The target is Speriolin C-terminal domain-containing protein.

Target sequence: LLGEIAYQLDKRILCYIFQGHRRLYGFTLLNIPDKIIEVSTHPLTGKVDEGYRFHLNQRYISLMEDLKQLGYKATLHPTLSEFIVNSYGILSQKPGNGCIWREAYNDPDLLRQWITTAVPPYLEKEVHIFLNCLCYMAGKDEKPLLIW

Starting minibinder: VEEFESEDELLFYIERFLRQLMRLFKEAKKEGSSSLIEFAKHQFKKFYRKHQRYFKSGSSYLRRLFKRFRKLIQ

Computed backbone of the complex, before any changes:
Amino acid sequence: LLGEIAYQLDKRILCYIFQGHRRLYGFTLLNIPDKIIEVSTHPLTGKVDEGYRFHLNQRYISLMEDLKQLGYKATLHPTLSEFIVNSYGILSQKPGNGCIWREAYNDPDLLRQWITTAVPPYLEKEVHIFLNCLCYMAGKDEKPLLIW
Amino acid sequence: VEEFESEDELLFYIERFLRQLMRLFKEAKKEGSSSLIEFAKHQFKKFYRKHQRYFKSGSSYLRRLFKRFRKLIQ
């Protein structure tokens, strides 16, 4: 569950910034500036659409400023979330219909209680930050807290 | 080892893990997060014990990367 929270936040950030792109293979929070240039560059001519590049860069900066108000640090938390996903993994099975965990996965207050009891003390503060950011992203895109 | 198709895939994973952990440690140090500093040290010690044979007999690059990180966390 720890890795799933981190993964869901990273995915929501990428999907928000790169709206309209169908496949984000190889996109990470650490390579967003490079990927902004890549998606703004014509594949045949190599010409950069500077208007689109500027638009995406402003969206990225604005989102990072919003998340910063929640404690998210663009220099630290992308690195931490990548490490957490690689170390703890993500959920390999989706919760089924009527599963008790399905309801808990969409209840921020239950997830906050879980963090306090189950997450290592070293990470508790940072995982609270991740959850708060995920709640913010869920409000922006009007989707459930965790998307399967 | 058991989940990798070859030793080269495992060594690539080890290198990537060490690079990610070093980056995390450096950023945690910049931010002054003692909890994340200790987390990174703990993860390094755990990872070293699991894979130490590859640090002793691996490529010179992998050994140098390990030595740099070991000095960094002292």

All structures and binding outcomes here are computed predictions, not measurements.

After Val1Gly, the binder is predicted to gain affinity over the starting design. The start has no reliable docked arrangement, and Gly1, in the binder's N-terminal loop, makes no lasting contact with the target, so contacts don't explain the gain. This mutant becomes the parent sequence, the best so far and the base for further substitutions.

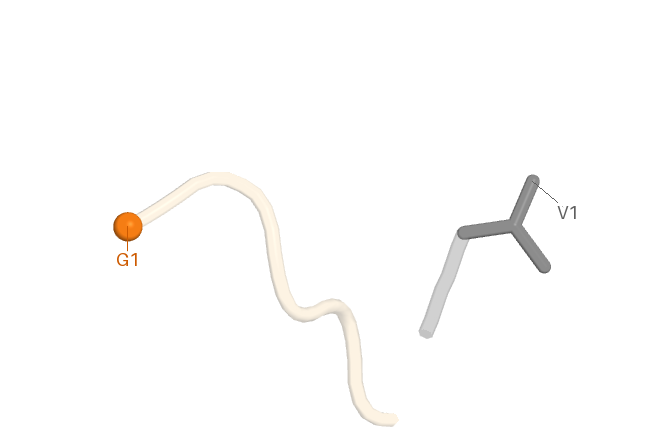
Val1Gly, with the old binder laid onto the new pose, the old residue gray and the new orange; target residues, blue in close-ups, are too distant to appear. In every panel, a dashed line is a polar contact in that particular model; the description keeps to bonds found in a majority of the models.

Glu27Ala + Lys46Arg gives tighter computed binding. On binder helix 1, Glu27 lies against target Thr79, whereas Ala27 meets target Leu76, a natural partner for a small nonpolar group. Position 46 on helix 2 stays off the target, so Ala27 is the likelier contributor, though it isn't tested alone. Both are kept.

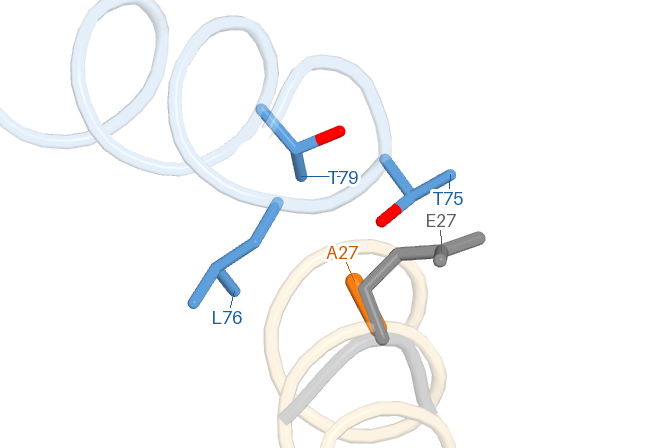
Glu27Ala beside target Thr75, Leu76 and Thr79.

Gln20Glu + Ala28Phe is expected to make the binder far inferior to the parent sequence. Gln20 hydrogen-bonds to target Asn86 and Ala28 grazes target Leu76, but the mutant cannot be placed reliably. An acid near target Glu82 may be repelled, or the phenyl ring at 28 may be too bulky. Neither is kept.

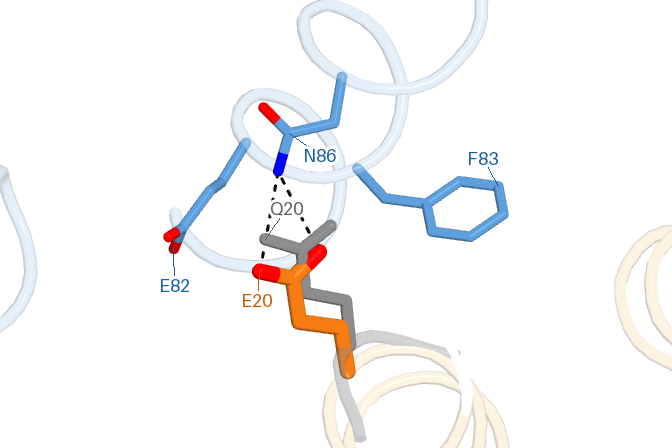
Gln20Glu with target Glu82, Phe83 and Asn86.

For this binder, Gln43Glu is modelled as roughly binding-neutral. Gln43 on helix 2 rests against target Phe83, while the glutamate finds no steady partner, suggesting that this contact is worth little here. The parent sequence stays.

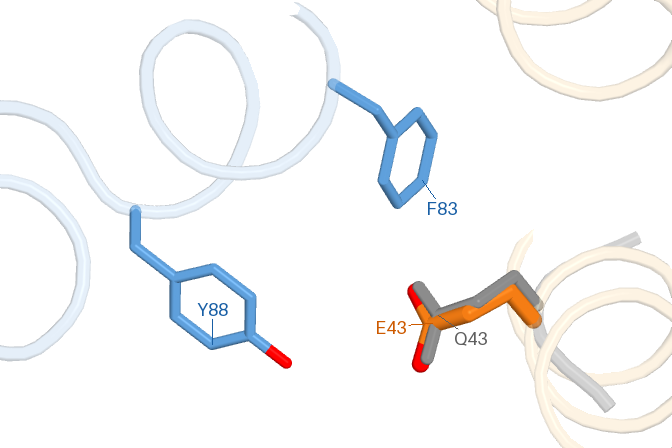
Gln43Glu near target Phe83 and Tyr88.

Relative to the parent sequence, Arg16His yields a predicted binder of about equal strength. Arg16 on helix 1 has no persistent contact and histidine only brushes target Asn86, so little changes at the interface. Arg16 is retained.

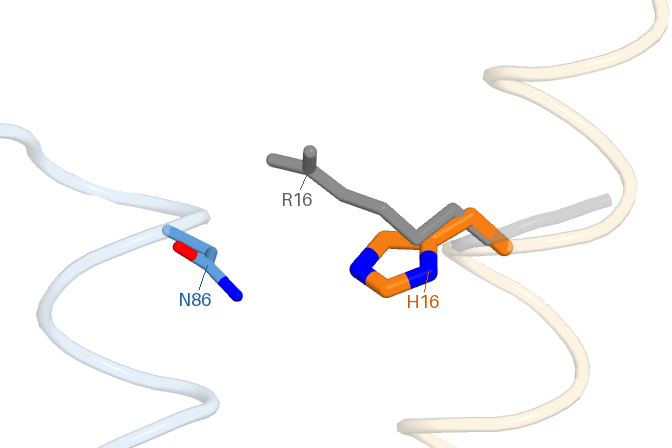
Arg16His next to target Asn86.

For Gln20Ile + Lys29Arg + Leu36Val, the computed consequence is a gain in binding. Ile20 trades the hydrogen bond to target Asn86 for packing across target Glu82, Phe83 and Asn86, while binder Arg16 now hydrogen-bonds to that asparagine. This plausibly adds nonpolar coverage while keeping the amide satisfied. Val36 on helix 2 keeps target Leu76 and Glu126 but loses Leu80, position 29 remains out of contact, and binder Glu31 shifts from target Leu76 to Thr75. All three substitutions go forward, their separate effects unknown.

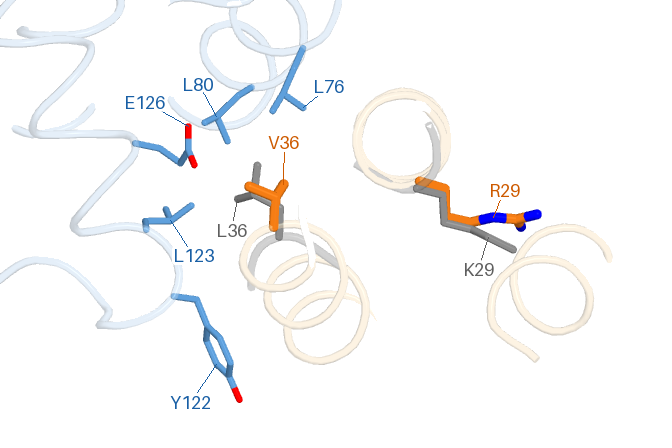
Leu36Val and Lys29Arg with target Leu76, Leu80, Tyr122, Leu123 and Glu126.

After Arg16Leu + Ser35Ile + Val36Lys, the binder shows a large predicted loss in affinity. In the parent sequence, Arg16 bonds to target Asn86, Ser35 skims target Tyr122 and Glu126, and Val36 sits against target Leu76 and Glu126. The mutant has no dependable pose. Leucine's side chain cannot hydrogen-bond, and lysine may bring charge onto a partly nonpolar patch, but no single cause is isolated. The set is dropped.

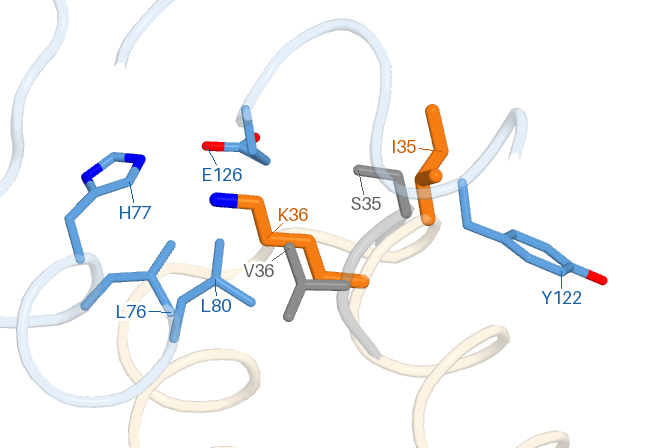
Val36Lys and Ser35Ile laid onto the earlier design's pose, near target Leu76, Leu80, Tyr122 and Glu126.

Glu2Pro + Phe17Val + Phe69Ala is computed to bind more tightly. Val17 on helix 1 still meets target Phe83, Pro2 newly brushes target Ser87, and position 69 on helix 3 stays clear of the target. Elsewhere, binder Tyr13 gains a hydrogen bond to the backbone of target Asn86, Ser35 bonds to target Glu126, and Phe39 reaches target Leu80, while Arg23 leaves target Thr79. Smaller side chains may let the helices settle differently. All three join the parent sequence.

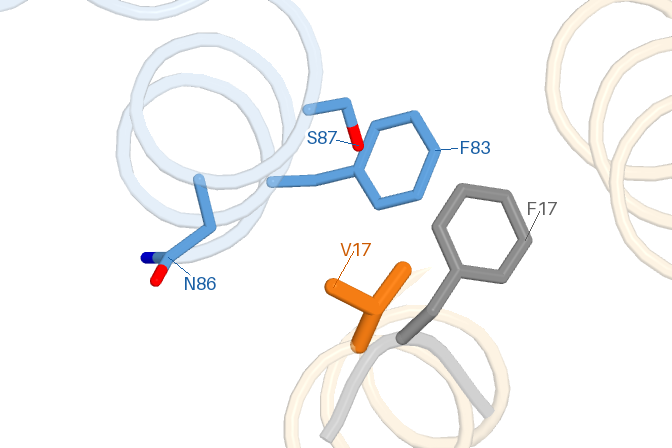
Phe17Val with target Phe83, Asn86 and Ser87.

In predicted binding, Tyr13Ile + Leu21Ile + His42Tyr is far inferior to the parent sequence. Ile13 loses the bond to the backbone of target Asn86. Position 21 still contacts target Phe83, and position 42 still only grazes target Tyr122. Hydrogen bonds from binder Ser35 to target Glu126 and from binder Gln43 to target Tyr88 also vanish, suggesting a wider disturbance of the fit. None is kept.

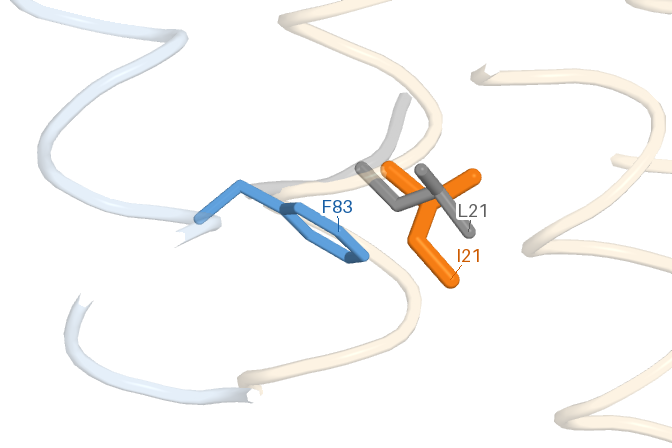
Leu21Ile beside target Phe83.

Ala28Arg + Glu31Ala + Ser35Asp is expected to hinder binding severely. Ala28 lies at the edge of target Leu76, Glu31 hydrogen-bonds to target Thr75, and Ser35 to target Glu126, whereas the mutant has no convincing placement. Possible causes are bulk at 28, the missing acceptor at 31, and an aspartate facing the target's glutamate. The parent sequence stands.

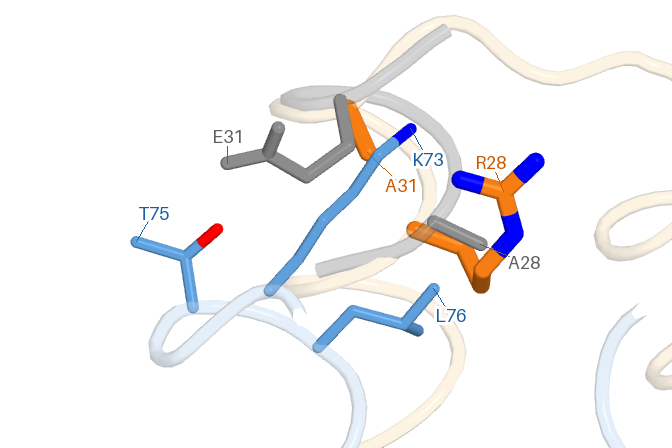
Glu31Ala and Ala28Arg near target Lys73, Thr75 and Leu76.

Relative to the parent sequence, Gln43Glu + Phe66Tyr makes a better predicted binder. Glu43, like the glutamine, leans on target Phe83 and hydrogen-bonds to target Tyr88, and position 66 on helix 3 has no lasting contact either way. A carboxylate may accept the tyrosine's hydrogen bond more strongly, but Gln43Glu alone is neutral in the earlier background, so the source of the gain is unresolved. Both are carried forward.

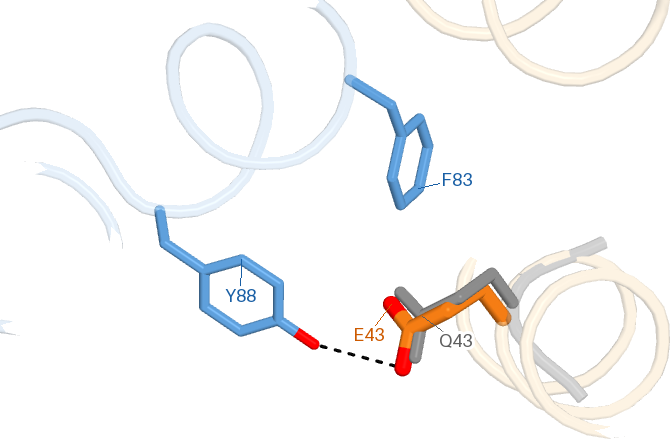
Gln43Glu with target Phe83 and Tyr88.

Tyr13Trp + Ile73Met makes little difference to modelled binding. Tyr13 by now only brushes target Asn86 and Ser87, and tryptophan hydrogen-bonds to that asparagine's backbone without evident benefit. Position 73 on helix 3 stays off the interface. Neither is adopted.

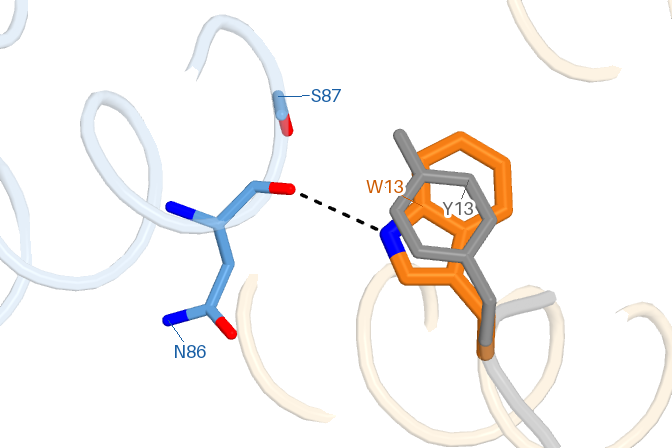
Tyr13Trp beside target Asn86 and Ser87.

After Ala28Met, predicted affinity falls sharply. Both side chains make only glancing contact with target Leu76, but binder Glu31 picks up target Lys73 and binder Glu38 loses target Tyr122. The longer side chain may shift how the binder sits. This substitution isolates position 28, and a need for small size would also fit the phenylalanine and arginine mutants. Ala28 stays.

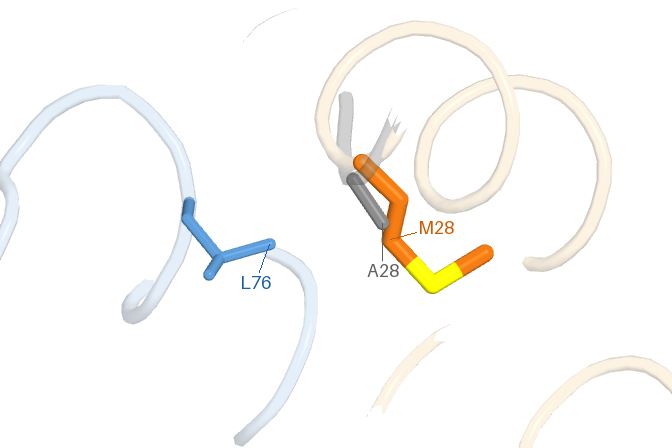
Ala28Met next to target Leu76.

Tyr13Trp + Gln52Arg + Ser57Tyr leaves computed binding essentially unaltered. Trp13 again replaces light contact with a bond to the backbone of target Asn86, while positions 52 and 57 on helix 2 engage the target neither before nor after. The parent sequence is unchanged.

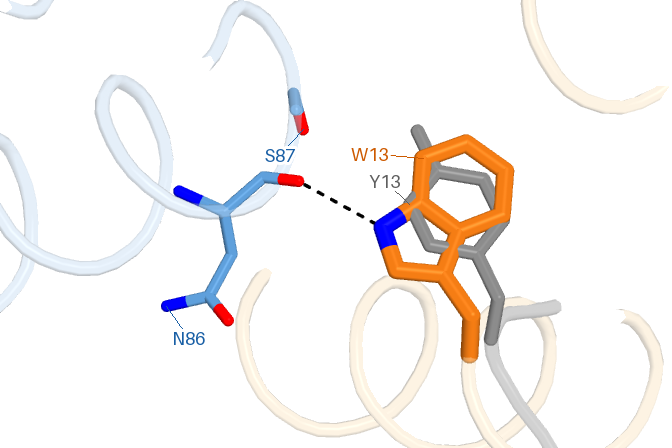
Tyr13Trp with target Asn86 and Ser87.

Phe47Leu is expected to bind on par with the parent sequence. Neither residue at this helix 2 position holds a contact with the target, which probably explains the tolerance. Phe47 remains.

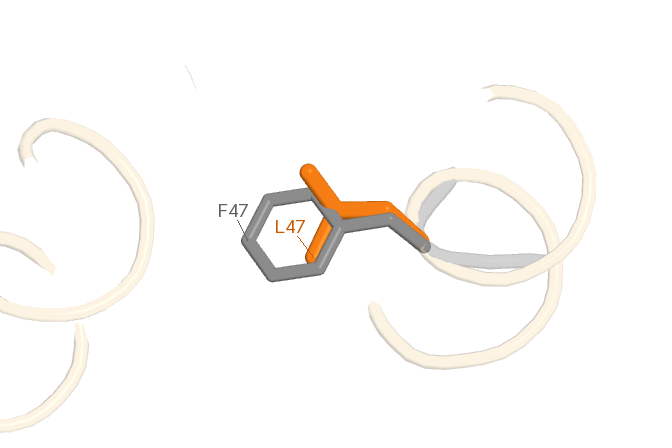
Phe47Leu, with no target residue near enough to draw.

For this binder, Glu15Lys + Ser35Gly + Gln52Arg is about neutral for predicted binding. Gly35 gives up the hydrogen bond to target Glu126 and just grazes target Tyr122, while positions 15 and 52 stay uninvolved. New packing of binder Val36 on target Leu80 and binder Phe39 on target Ile84 may compensate. These substitutions are not kept.

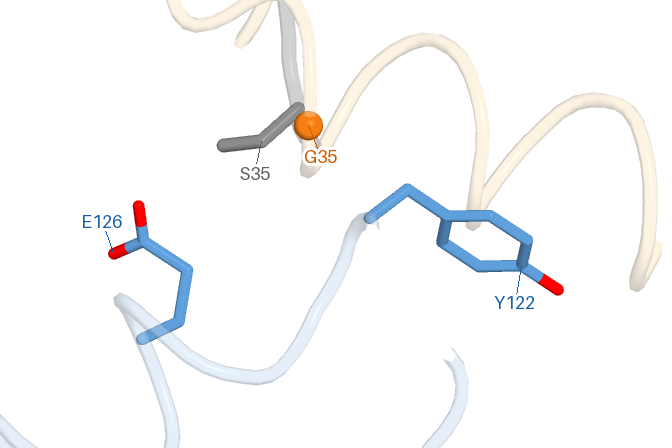
Ser35Gly near target Tyr122 and Glu126.

The best design overall is the parent sequence as it stands after Gln43Glu + Phe66Tyr. It has a confidently modelled interface and is predicted to bind far better than the start.

Final sequence: GPEFESEDELLFYIERVLRILMRLFKAARKEGSSSVIEFAKHEFKRFYRKHQRYFKSGSSYLRRLYKRARKLIQ

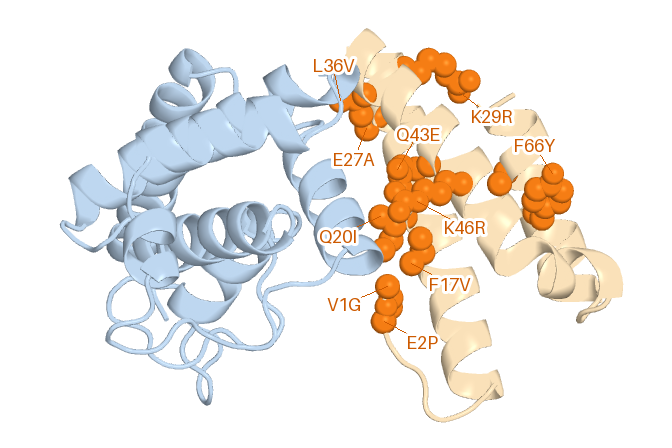
The final complex, with the target pale blue, the binder pale orange and side chains that differ from the start as orange spheres.

The predictions favor a binder whose first two helices lay nonpolar side chains over target Leu76, Leu80 and Phe83. Binder Val17, Ile20, Leu21, Leu24 and Phe39 gather around target Phe83, with Phe39 also reaching target Leu80, Tyr122 and Leu123. Compact residues, binder Ala27 and Val36, cover target Leu76.

Around that patch, the favored design supplies polar partners: Arg16 for target Asn86, Arg23 in a salt bridge with target Glu82, Glu31 for target Thr75, Ser35 for target Glu126, His42 for target Tyr122, and Glu43 for target Tyr88. Not every hydrogen bond pays, since mutants that add one at binder position 13 or remove one at 35 can come out level.

The clearest thing to avoid is a large side chain at binder position 28. Acids at 20 or 35, lysine at 36, and nonpolar replacements at 13, 16, 31 or 35 also accompany large predicted losses, as do Ile21 and Tyr42, but only in combinations, so each remains a suspect rather than an established cause.